Side-chain replacements in a minibinder directed at a Sneathiella YraN family protein

The target was a YraN family protein from Sneathiella, possibly a single domain of it. The site comprised a helical stretch near its N terminus, with neighbouring strands and loops.

Target sequence: MTADQLESKRLHFKKGQRAETVAAFYLRLKGYRIVARQLKTPQGEIDIIAKKGQTLIAVEVKFRPSLEEGLLAVSQLQQQRISRALCNLTAKKSQYSQMDLRHDVIVVRNFKSRPIHVKNAW

Starting sequence of the 68-residue minibinder: EEDEALEVLEALLTIMLNIWEEAKSGGEDDDDDPINLSNFGSREAFFEFFLKAAGDELEYFFELLEDQ

Backbone model:
Amino acid sequence: MTADQLESKRLHFKKGQRAETVAAFYLRLKGYRIVARQLKTPQGEIDIIAKKGQTLIAVEVKFRPSLEEGLLAVSQLQQQRISRALCNLTAKKSQYSQMDLRHDVIVVRNFKSRPIHVKNAW
Amino acid sequence: EEDEALEVLEALLTIMLNIWEEAKSGGEDDDDDPINLSNFGSREAFFEFFLKAAGDELEYFFELLEDQ
């Protein structure tokens, strides 16, 4: 791996973390409580887990120039892994066992426009 | 480090201001979970919420950078 390739990966990682921060902030403005961030499990990784009322959501955050590109970036395999991870979380924690589950995508197009929040994205 | 914090804060402020201007012009969403400024009771309450939310997110952001 060249020095240029390493620096490019580091910058992309930072932009990804910034996009997740923006998405979490946007969810909080909507009244969600953030339950977990970057949850890693044997089933998969979930960017944001949040709750509002009786609904517990797993949110995949994509930093892409458009909604379409953001949605296309979430593969079916990734969707399955996130769904299993969220389900496993509810099995482990009784406080979530009665909640309705939802899978959302938040597409952050840039750091100046409001994010696009797609509910029930799968 | 300080430049990253300013960029994050600028992004959060820009988004908040855009939402505020949309709510002021009467363009509320029909979404199930809209951002409804009337739920805060006042501009001051909304601003206090914003400051706390932005501060919490900045703290989390910097914790992630330090763990690299």
């Amino acid at each position: 791996m060249t020095a240029d390739q390493l620096e490019s990966k580091r910058l992309h990682f930072k932009k990804g973390q910034r996009a997740e921060t923006v998405a979490a902030f946007y969810l909080r403005l909507k009244g969600y409580r953030i339950v977990a961030r970057q949850l890693k499990t044997p089933q998969g990784e979930i960017d944001i887990i949040a709750k509002k009322g009786q609904t517990l959501i797993a949110v995949e955050v994509k930093f892409r120039p458009s909604l379409e590109e953001g949605l296309l970036a979430v593969s079916q395999l990734q969707q399955q892994r996130i769904s299993r991870a969220l389900c496993n979380l509810t099995a482990k924690k009784s406080q979530y066992s009665q909640m309705d589950l939802r899978h959302d995508v938040i597409v952050v197009r840039n750091f100046k426009s409001r994010p696009i929040h797609v509910k029930n994205a799968w | 480090e300080e430049d990253e914090a300013l960029e994050v804060l600028e992004a959060l402020l820009t988004i908040m201001l855009n939402i505020w201007e949309e709510a002021k012009s009467g363009g509320e969403d029909d979404d199930d979970d809209p951002i409804n400024l009337s739920n805060f009771g006042s501009r001051e309450a909304f601003f206090e919420f914003f400051l706390k939310a932005a501060g919490d997110e900045l703290e989390y952001f910097f914790e992630l950078l330090e763990d690299q």

All structures and effects came from computational prediction, and none was confirmed by experiment. Each mutant was compared with the baseline, the best design up to that point. The starting design had no reliable bound pose.

1. As a result of D33Q and A54L, predicted affinity was neither gained nor lost. The mutant also lacked a reliable pose, so no contacts could be assigned, and the starting design remained the baseline.

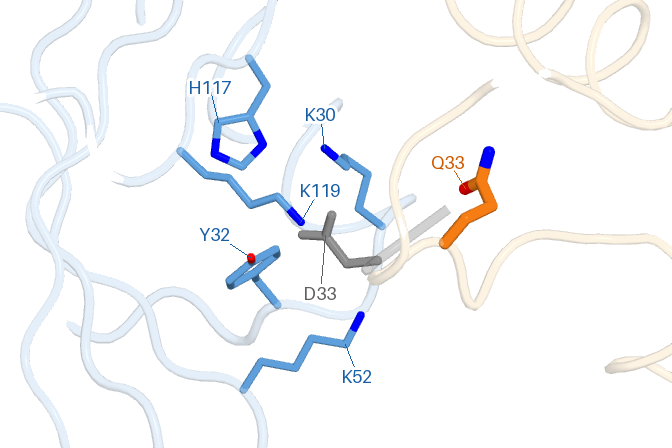
D33Q near target Lys30, Tyr32, Lys52 and Lys119, with old side chains gray, new ones orange and target residues blue. The close-ups each come from a single predicted structure, whose polar contacts are dashed; the text counts only contacts that most of the models share.

2. T14N and I15V were predicted to improve binding, and this mutant became the baseline. A defined pose emerged, in which binder Asn14 hydrogen-bonded to the backbone of target Phe111 and lay against Lys112, while binder Val15 met target Phe25 and Pro115. Pairing a specific polar bond with a compact hydrophobic contact may have fixed the first helix in place.

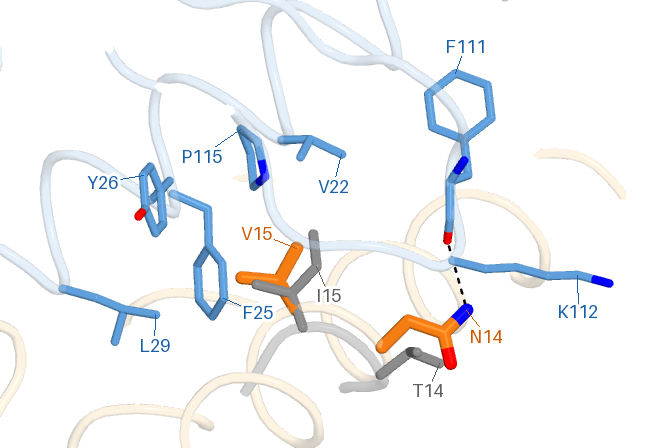
T14N and I15V with target Phe25, Phe111, Lys112 and Pro115.

3. E4H with F50I destabilized the modelled complex and was discarded. Binder Glu4 had touched target Lys14 and formed a salt bridge with Arg18, whereas the largely neutral histidine only grazed Lys14. The smaller Ile50 likewise kept little of the phenylalanine's contact with target Phe25.

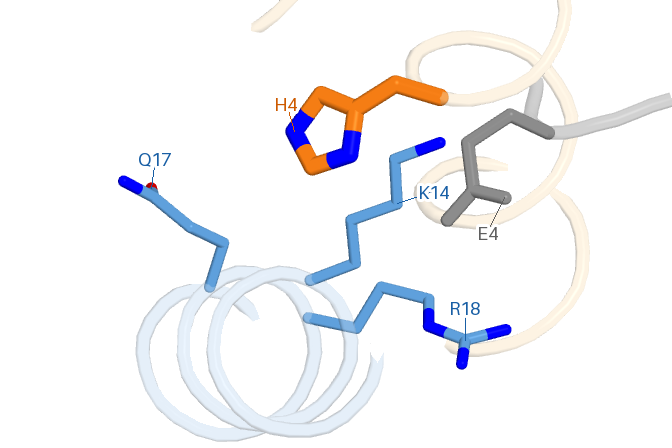
E4H with target Lys14, Gln17 and Arg18.

4. After E10G and D29R, computed affinity was essentially unchanged, and the baseline stood. Binder position 10 only brushed target Phe111 in either form. Arg29 gave up the aspartate's salt bridge with target Arg114, suggesting that this loop interaction was dispensable.

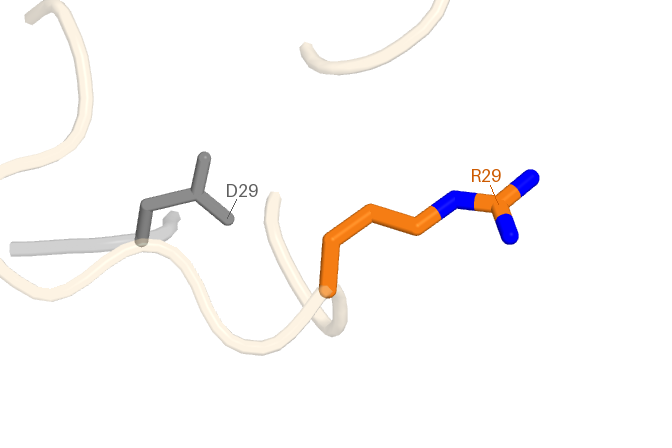
D29R, with the earlier binder superimposed on the new pose and no target residue near enough to draw.

5. A53I and Y60R probably improved binding, according to the model, and were carried forward. Binder Ala53 had reached only target Phe25, but the larger isoleucine also met Arg28, plausibly filling the interface better. Arg60 preserved the tyrosine's contact with target Arg37 while placing positive charge near both Arg28 and Arg37, an apparent liability that the mutant tolerated.

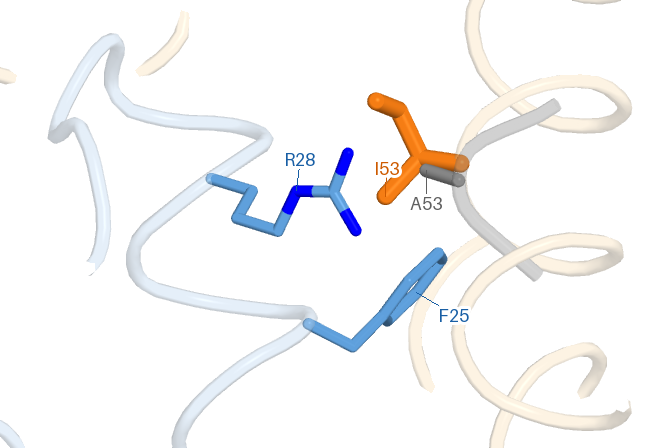
A53I with target Phe25 and Arg28.

6. D33E, E57S and F61Y left the predicted stability of the complex about the same and were not retained. Binder Glu33 kept the aspartate's bonds to target Tyr32, Lys52 and Lys119 but lost Lys30. Ser57 forfeited salt bridges with target Arg28 and Arg37, while Tyr61 added target Thr21 to its contacts with Gln17 and Arg18. Gains and losses may have cancelled.

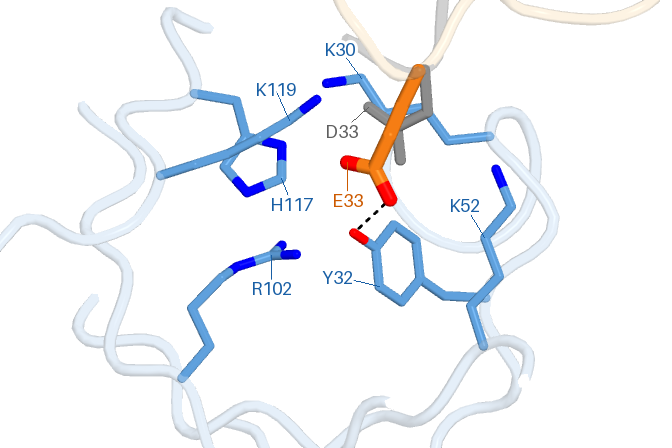
D33E with target Lys30, Tyr32, Lys52 and Lys119.

7. With I35T and I53V, predicted affinity was lost, and the baseline was kept. Binder Ile35 had rested on target Tyr26, Leu29 and Lys30, whereas the smaller, more polar threonine merely brushed Arg114. Val53 retained target Phe25 and Arg28, making the loop replacement the likelier cause.

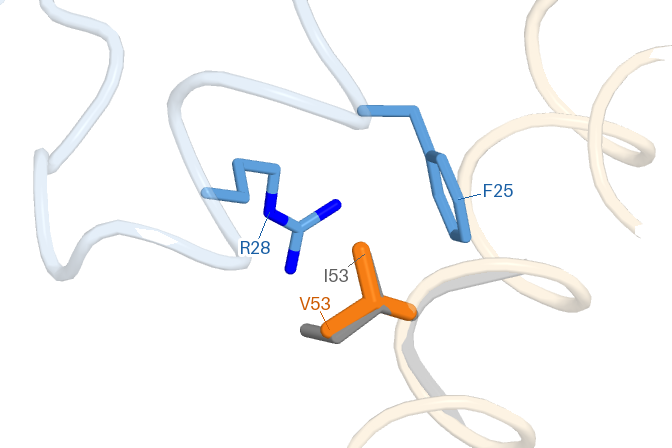
I53V with target Phe25 and Arg28.

8. A11M and E22D were expected to impair binding and were dropped. Binder Met11 extended beyond target Phe111 to Arg18, Thr21 and Val22, and Asp22 maintained the salt bridge with target Arg114. However, binder Asn14 lost its backbone hydrogen bond, perhaps because the bulky methionine displaced the helix.

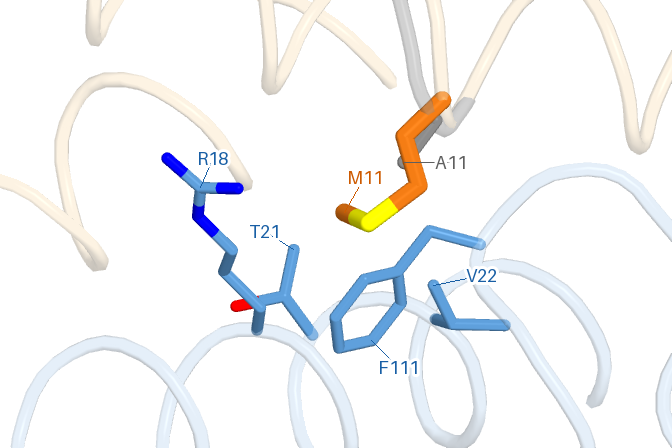
A11M with target Arg18, Thr21, Val22 and Phe111.

9. The combination of E22Q, I35G and F61W destabilized the computed complex and was set aside. Neutral binder Gln22 still touched target Arg114 but could form no salt bridge, and Gly35 lost the isoleucine's packing entirely. Trp61, although larger than phenylalanine, reached only the same target residues, Gln17 and Arg18.

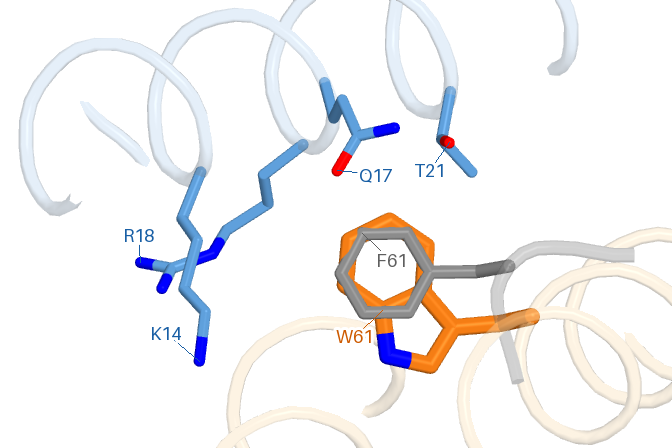
F61W with target Lys14, Gln17, Arg18 and Thr21.

10. As a result of F61Y and L64M, predicted affinity was gained, giving a new baseline. Binder Tyr61 again added target Thr21. Leu64 had scarcely reached target Gln17, whereas the flexible methionine lay against Arg37, and binder Leu65 now met target Phe13. The end of the second helix thus appeared better seated.

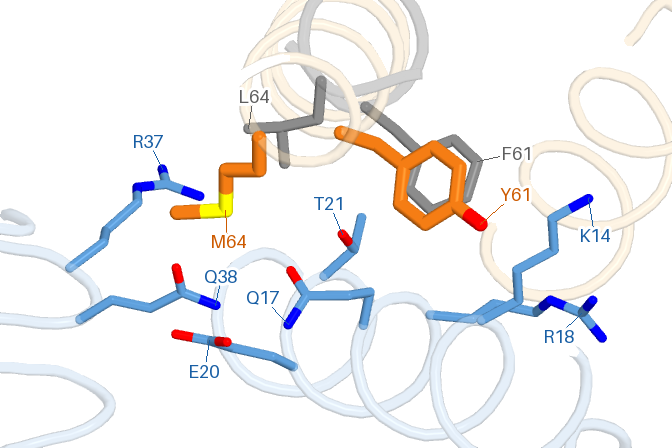
F61Y and L64M with target Gln17, Arg18, Thr21, Arg37 and Gln38.

11. G41E and F50Y were predicted to strengthen binding and were adopted. Binder position 41 had no persistent target contact before or after. Tyr50 met target Leu29 instead of Phe25, while binder Met16 came to rest on Phe25, so the benefit may have come from repacking around this hydrophobic patch.

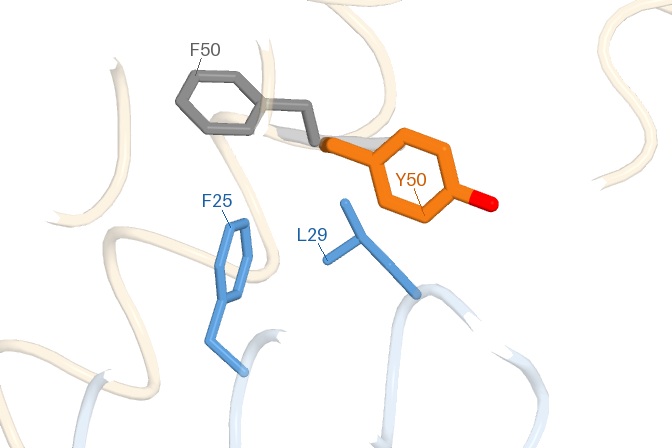
F50Y with target Phe25 and Leu29.

12. E7Q, A11D and L37A stabilized the modelled complex, and the mutant became the baseline. Binder Asp11 kept the alanine's contact with target Phe111 and added a salt bridge with Arg18. Gln7 still touched that arginine, but binder positions 4 and 7 no longer paired with its charge, and position 37 stayed clear of the target. A short acid at position 11 may have been the better-placed partner.

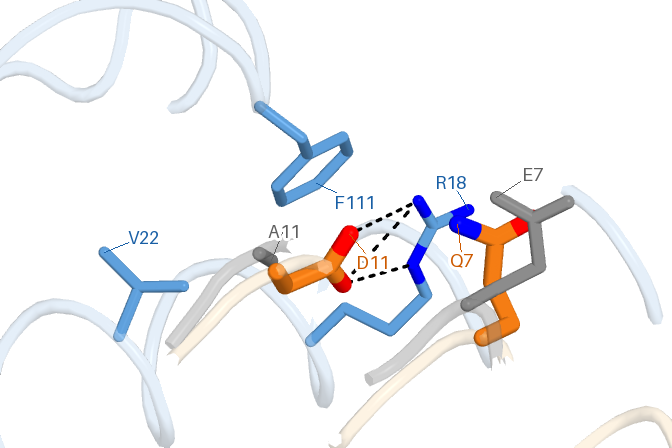
E7Q and A11D with target Arg18, Val22 and Phe111.

13. Following I35L and D56S, much predicted affinity was lost, and neither was kept. Binder Leu35, though equally hydrophobic, failed to hold the isoleucine's contacts with target Leu29 and Lys30, suggesting that shape mattered. Ser56 offered target Arg28 only a hydrogen bond in place of a salt bridge.

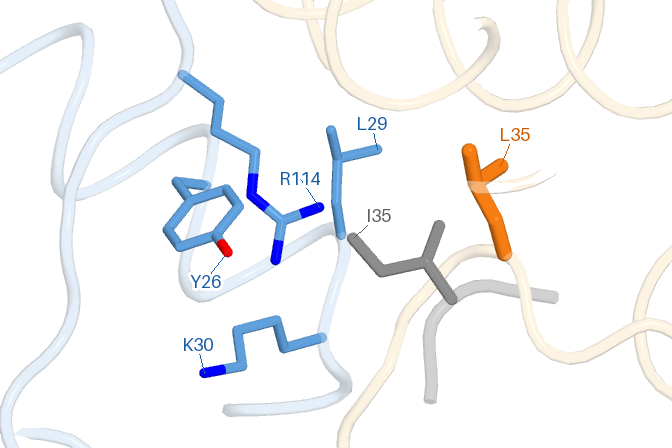
I35L with target Tyr26, Leu29, Lys30 and Arg114.

14. L12W, M16L and A54R were expected to impair binding severely, and the baseline stood. No reliable pose remained. All the original binder residues had contacted target Phe25, with Leu12 also meeting Thr21 and Val22, so this region probably lacked room for tryptophan or arginine.

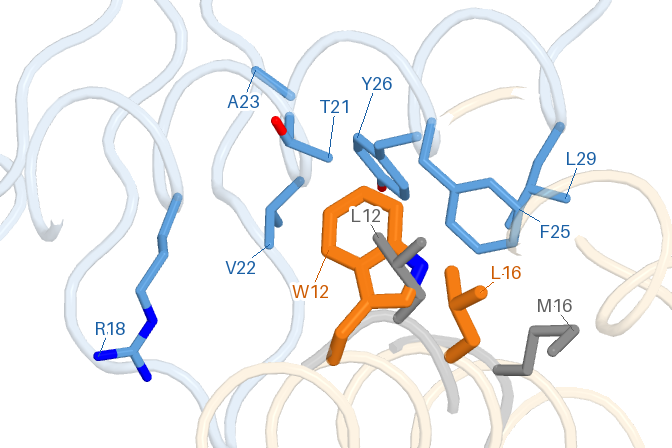
L12W and M16L superimposed on the earlier design's pose, with target Thr21, Val22 and Phe25.

15. V8I with L12F greatly destabilized the predicted complex and was discarded. Binder Ile8 lost the valine's slight contact with target Arg18 and Thr21, and Phe12 kept target Phe25 but not Thr21 or Val22. The pose shifted and the hydrogen bond from binder Asn14 disappeared, again consistent with limited space at position 12.

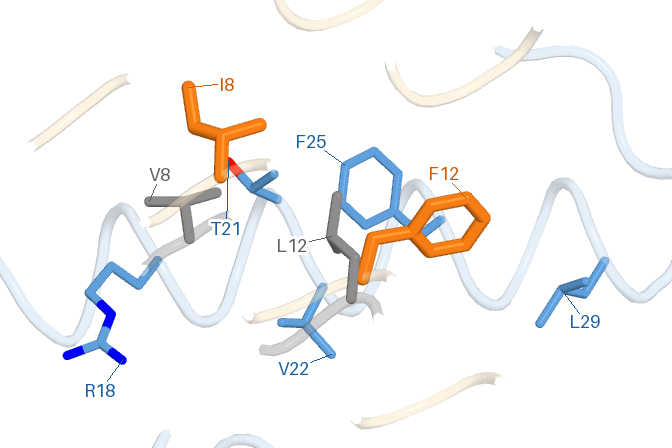
V8I and L12F with target Arg18, Thr21, Val22 and Phe25.

16. As a result of D56Y and E57Q, computed affinity fell sharply, and the baseline was retained. Binder Asp56 had paired with target Arg28, and Glu57 with both Arg28 and Arg37. Without these acids no reliable pose was found. Since a mutant carrying E57S had been tolerated, changing Asp56 or removing both charges was the likelier cause.

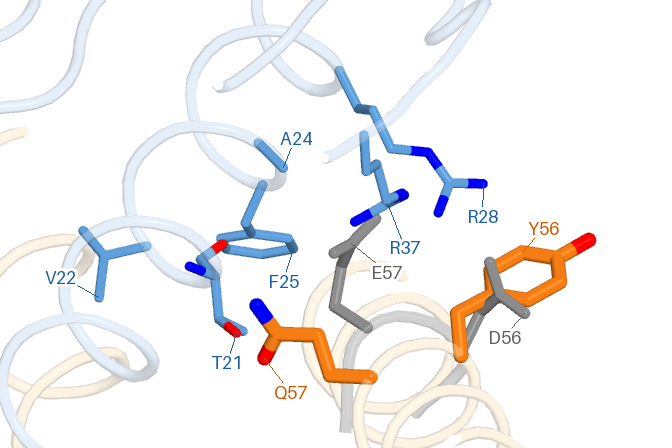
D56Y and E57Q superimposed on the earlier design's pose, with target Phe25, Arg28 and Arg37.

17. Q7E, I35P and R60Y probably impaired binding greatly, by the model's estimate, and were dropped. Binder Glu7 regained its salt bridge with target Arg18, Tyr60 touched target Arg37 without charge repulsion, and Pro35 exchanged target Leu29 for Tyr26. These changes explained little, although binder Val15, Asn18 and Ile19 lost contacts along the target loop from Ser113 to Pro115.

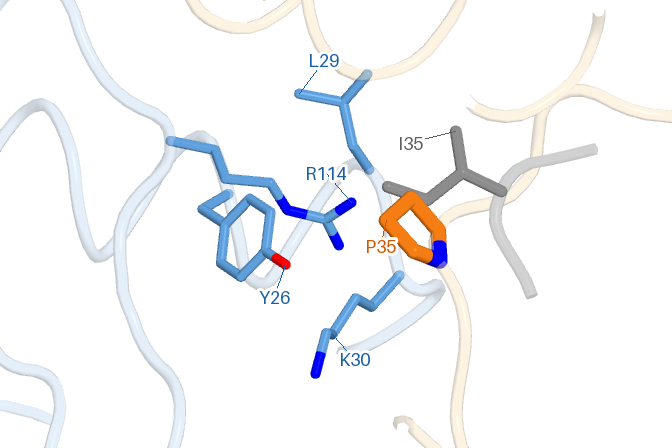
I35P with target Tyr26, Leu29, Lys30 and Arg114.

18. I35P with A54L destabilized the modelled complex and was not adopted. Binder Pro35 kept target Leu29 and Lys30 and added Tyr26, while Leu54, like alanine, touched target Phe25. Binder Leu12, Val15 and Ile19 nevertheless lost contacts, so the rigid proline or larger leucine may have disturbed the first helix.

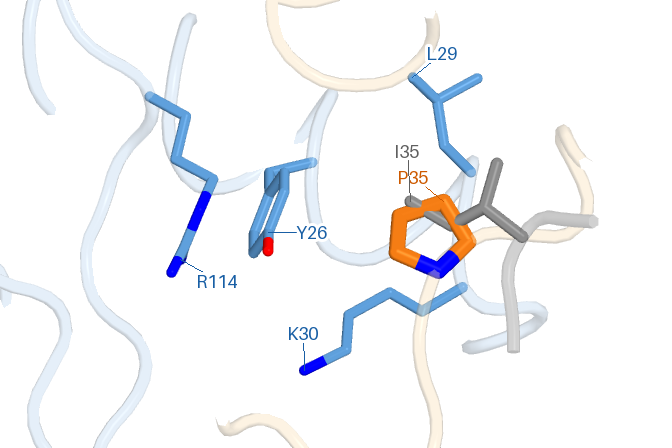
I35P with target Tyr26, Leu29, Lys30 and Arg114.

19. With N36D and E63A, predicted affinity was lost, and the baseline was unchanged. Neither binder position contacted the target steadily in either form. The effect appeared indirect, as binder Val15 and Asn18 lost target Pro115 and Ser113, respectively.

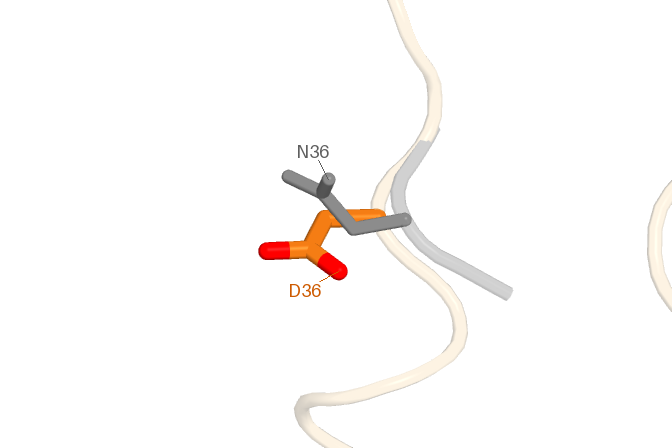
N36D, with no target residue near enough to draw.

The best design overall was mutant 12, which carried T14N, I15V, A53I, Y60R, F61Y, L64M, G41E, F50Y, E7Q, A11D and L37A. Its interface was confidently modelled, and its predicted binding far exceeded that of the starting design.

Final sequence: EEDEALQVLEDLLNVMLNIWEEAKSGGEDDDDDPINASNFESREAFFEFYLKIAGDELERYFEMLEDQ

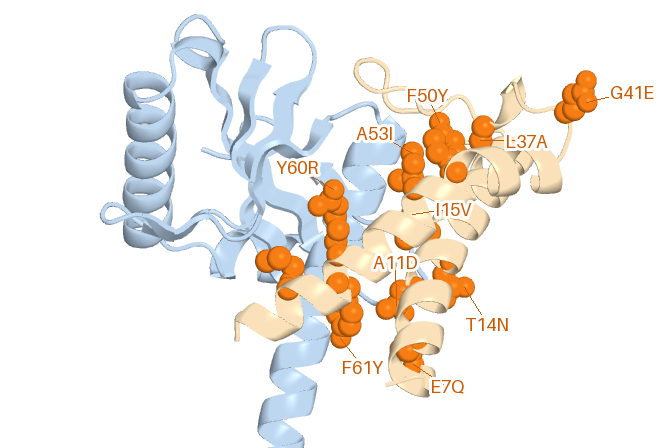
The final complex, with the target pale blue, the binder pale orange and side chains differing from the start as orange spheres.

Because replacements were always made in groups, individual contributions remained inferences. The predictions favored a closely fitted hydrophobic core around target Phe25, supplied by binder Leu12, Val15, Met16, Ile53 and Ala54, with Tyr50 and Ile35 covering target Leu29. They also favored an amide at binder position 14 to bond with the backbone of target Phe111, and Tyr61, Met64 and Leu65 to extend the packing of the second helix. Around this core, the target's basic residues were best met by binder acids: Glu4 for Lys14, Asp11 for Arg18, Glu22 for Arg114, Asp56 and Glu57 for Arg28, and Asp30 and Asp33 for the region of Lys30 and Lys119. Binder Arg60 was a tolerated exception. The predictions argued against aromatic bulk at binder position 12, substitution of Ile35, loss of the acid at position 56, and changes that loosened the first helix from the target loop between Phe111 and Pro115.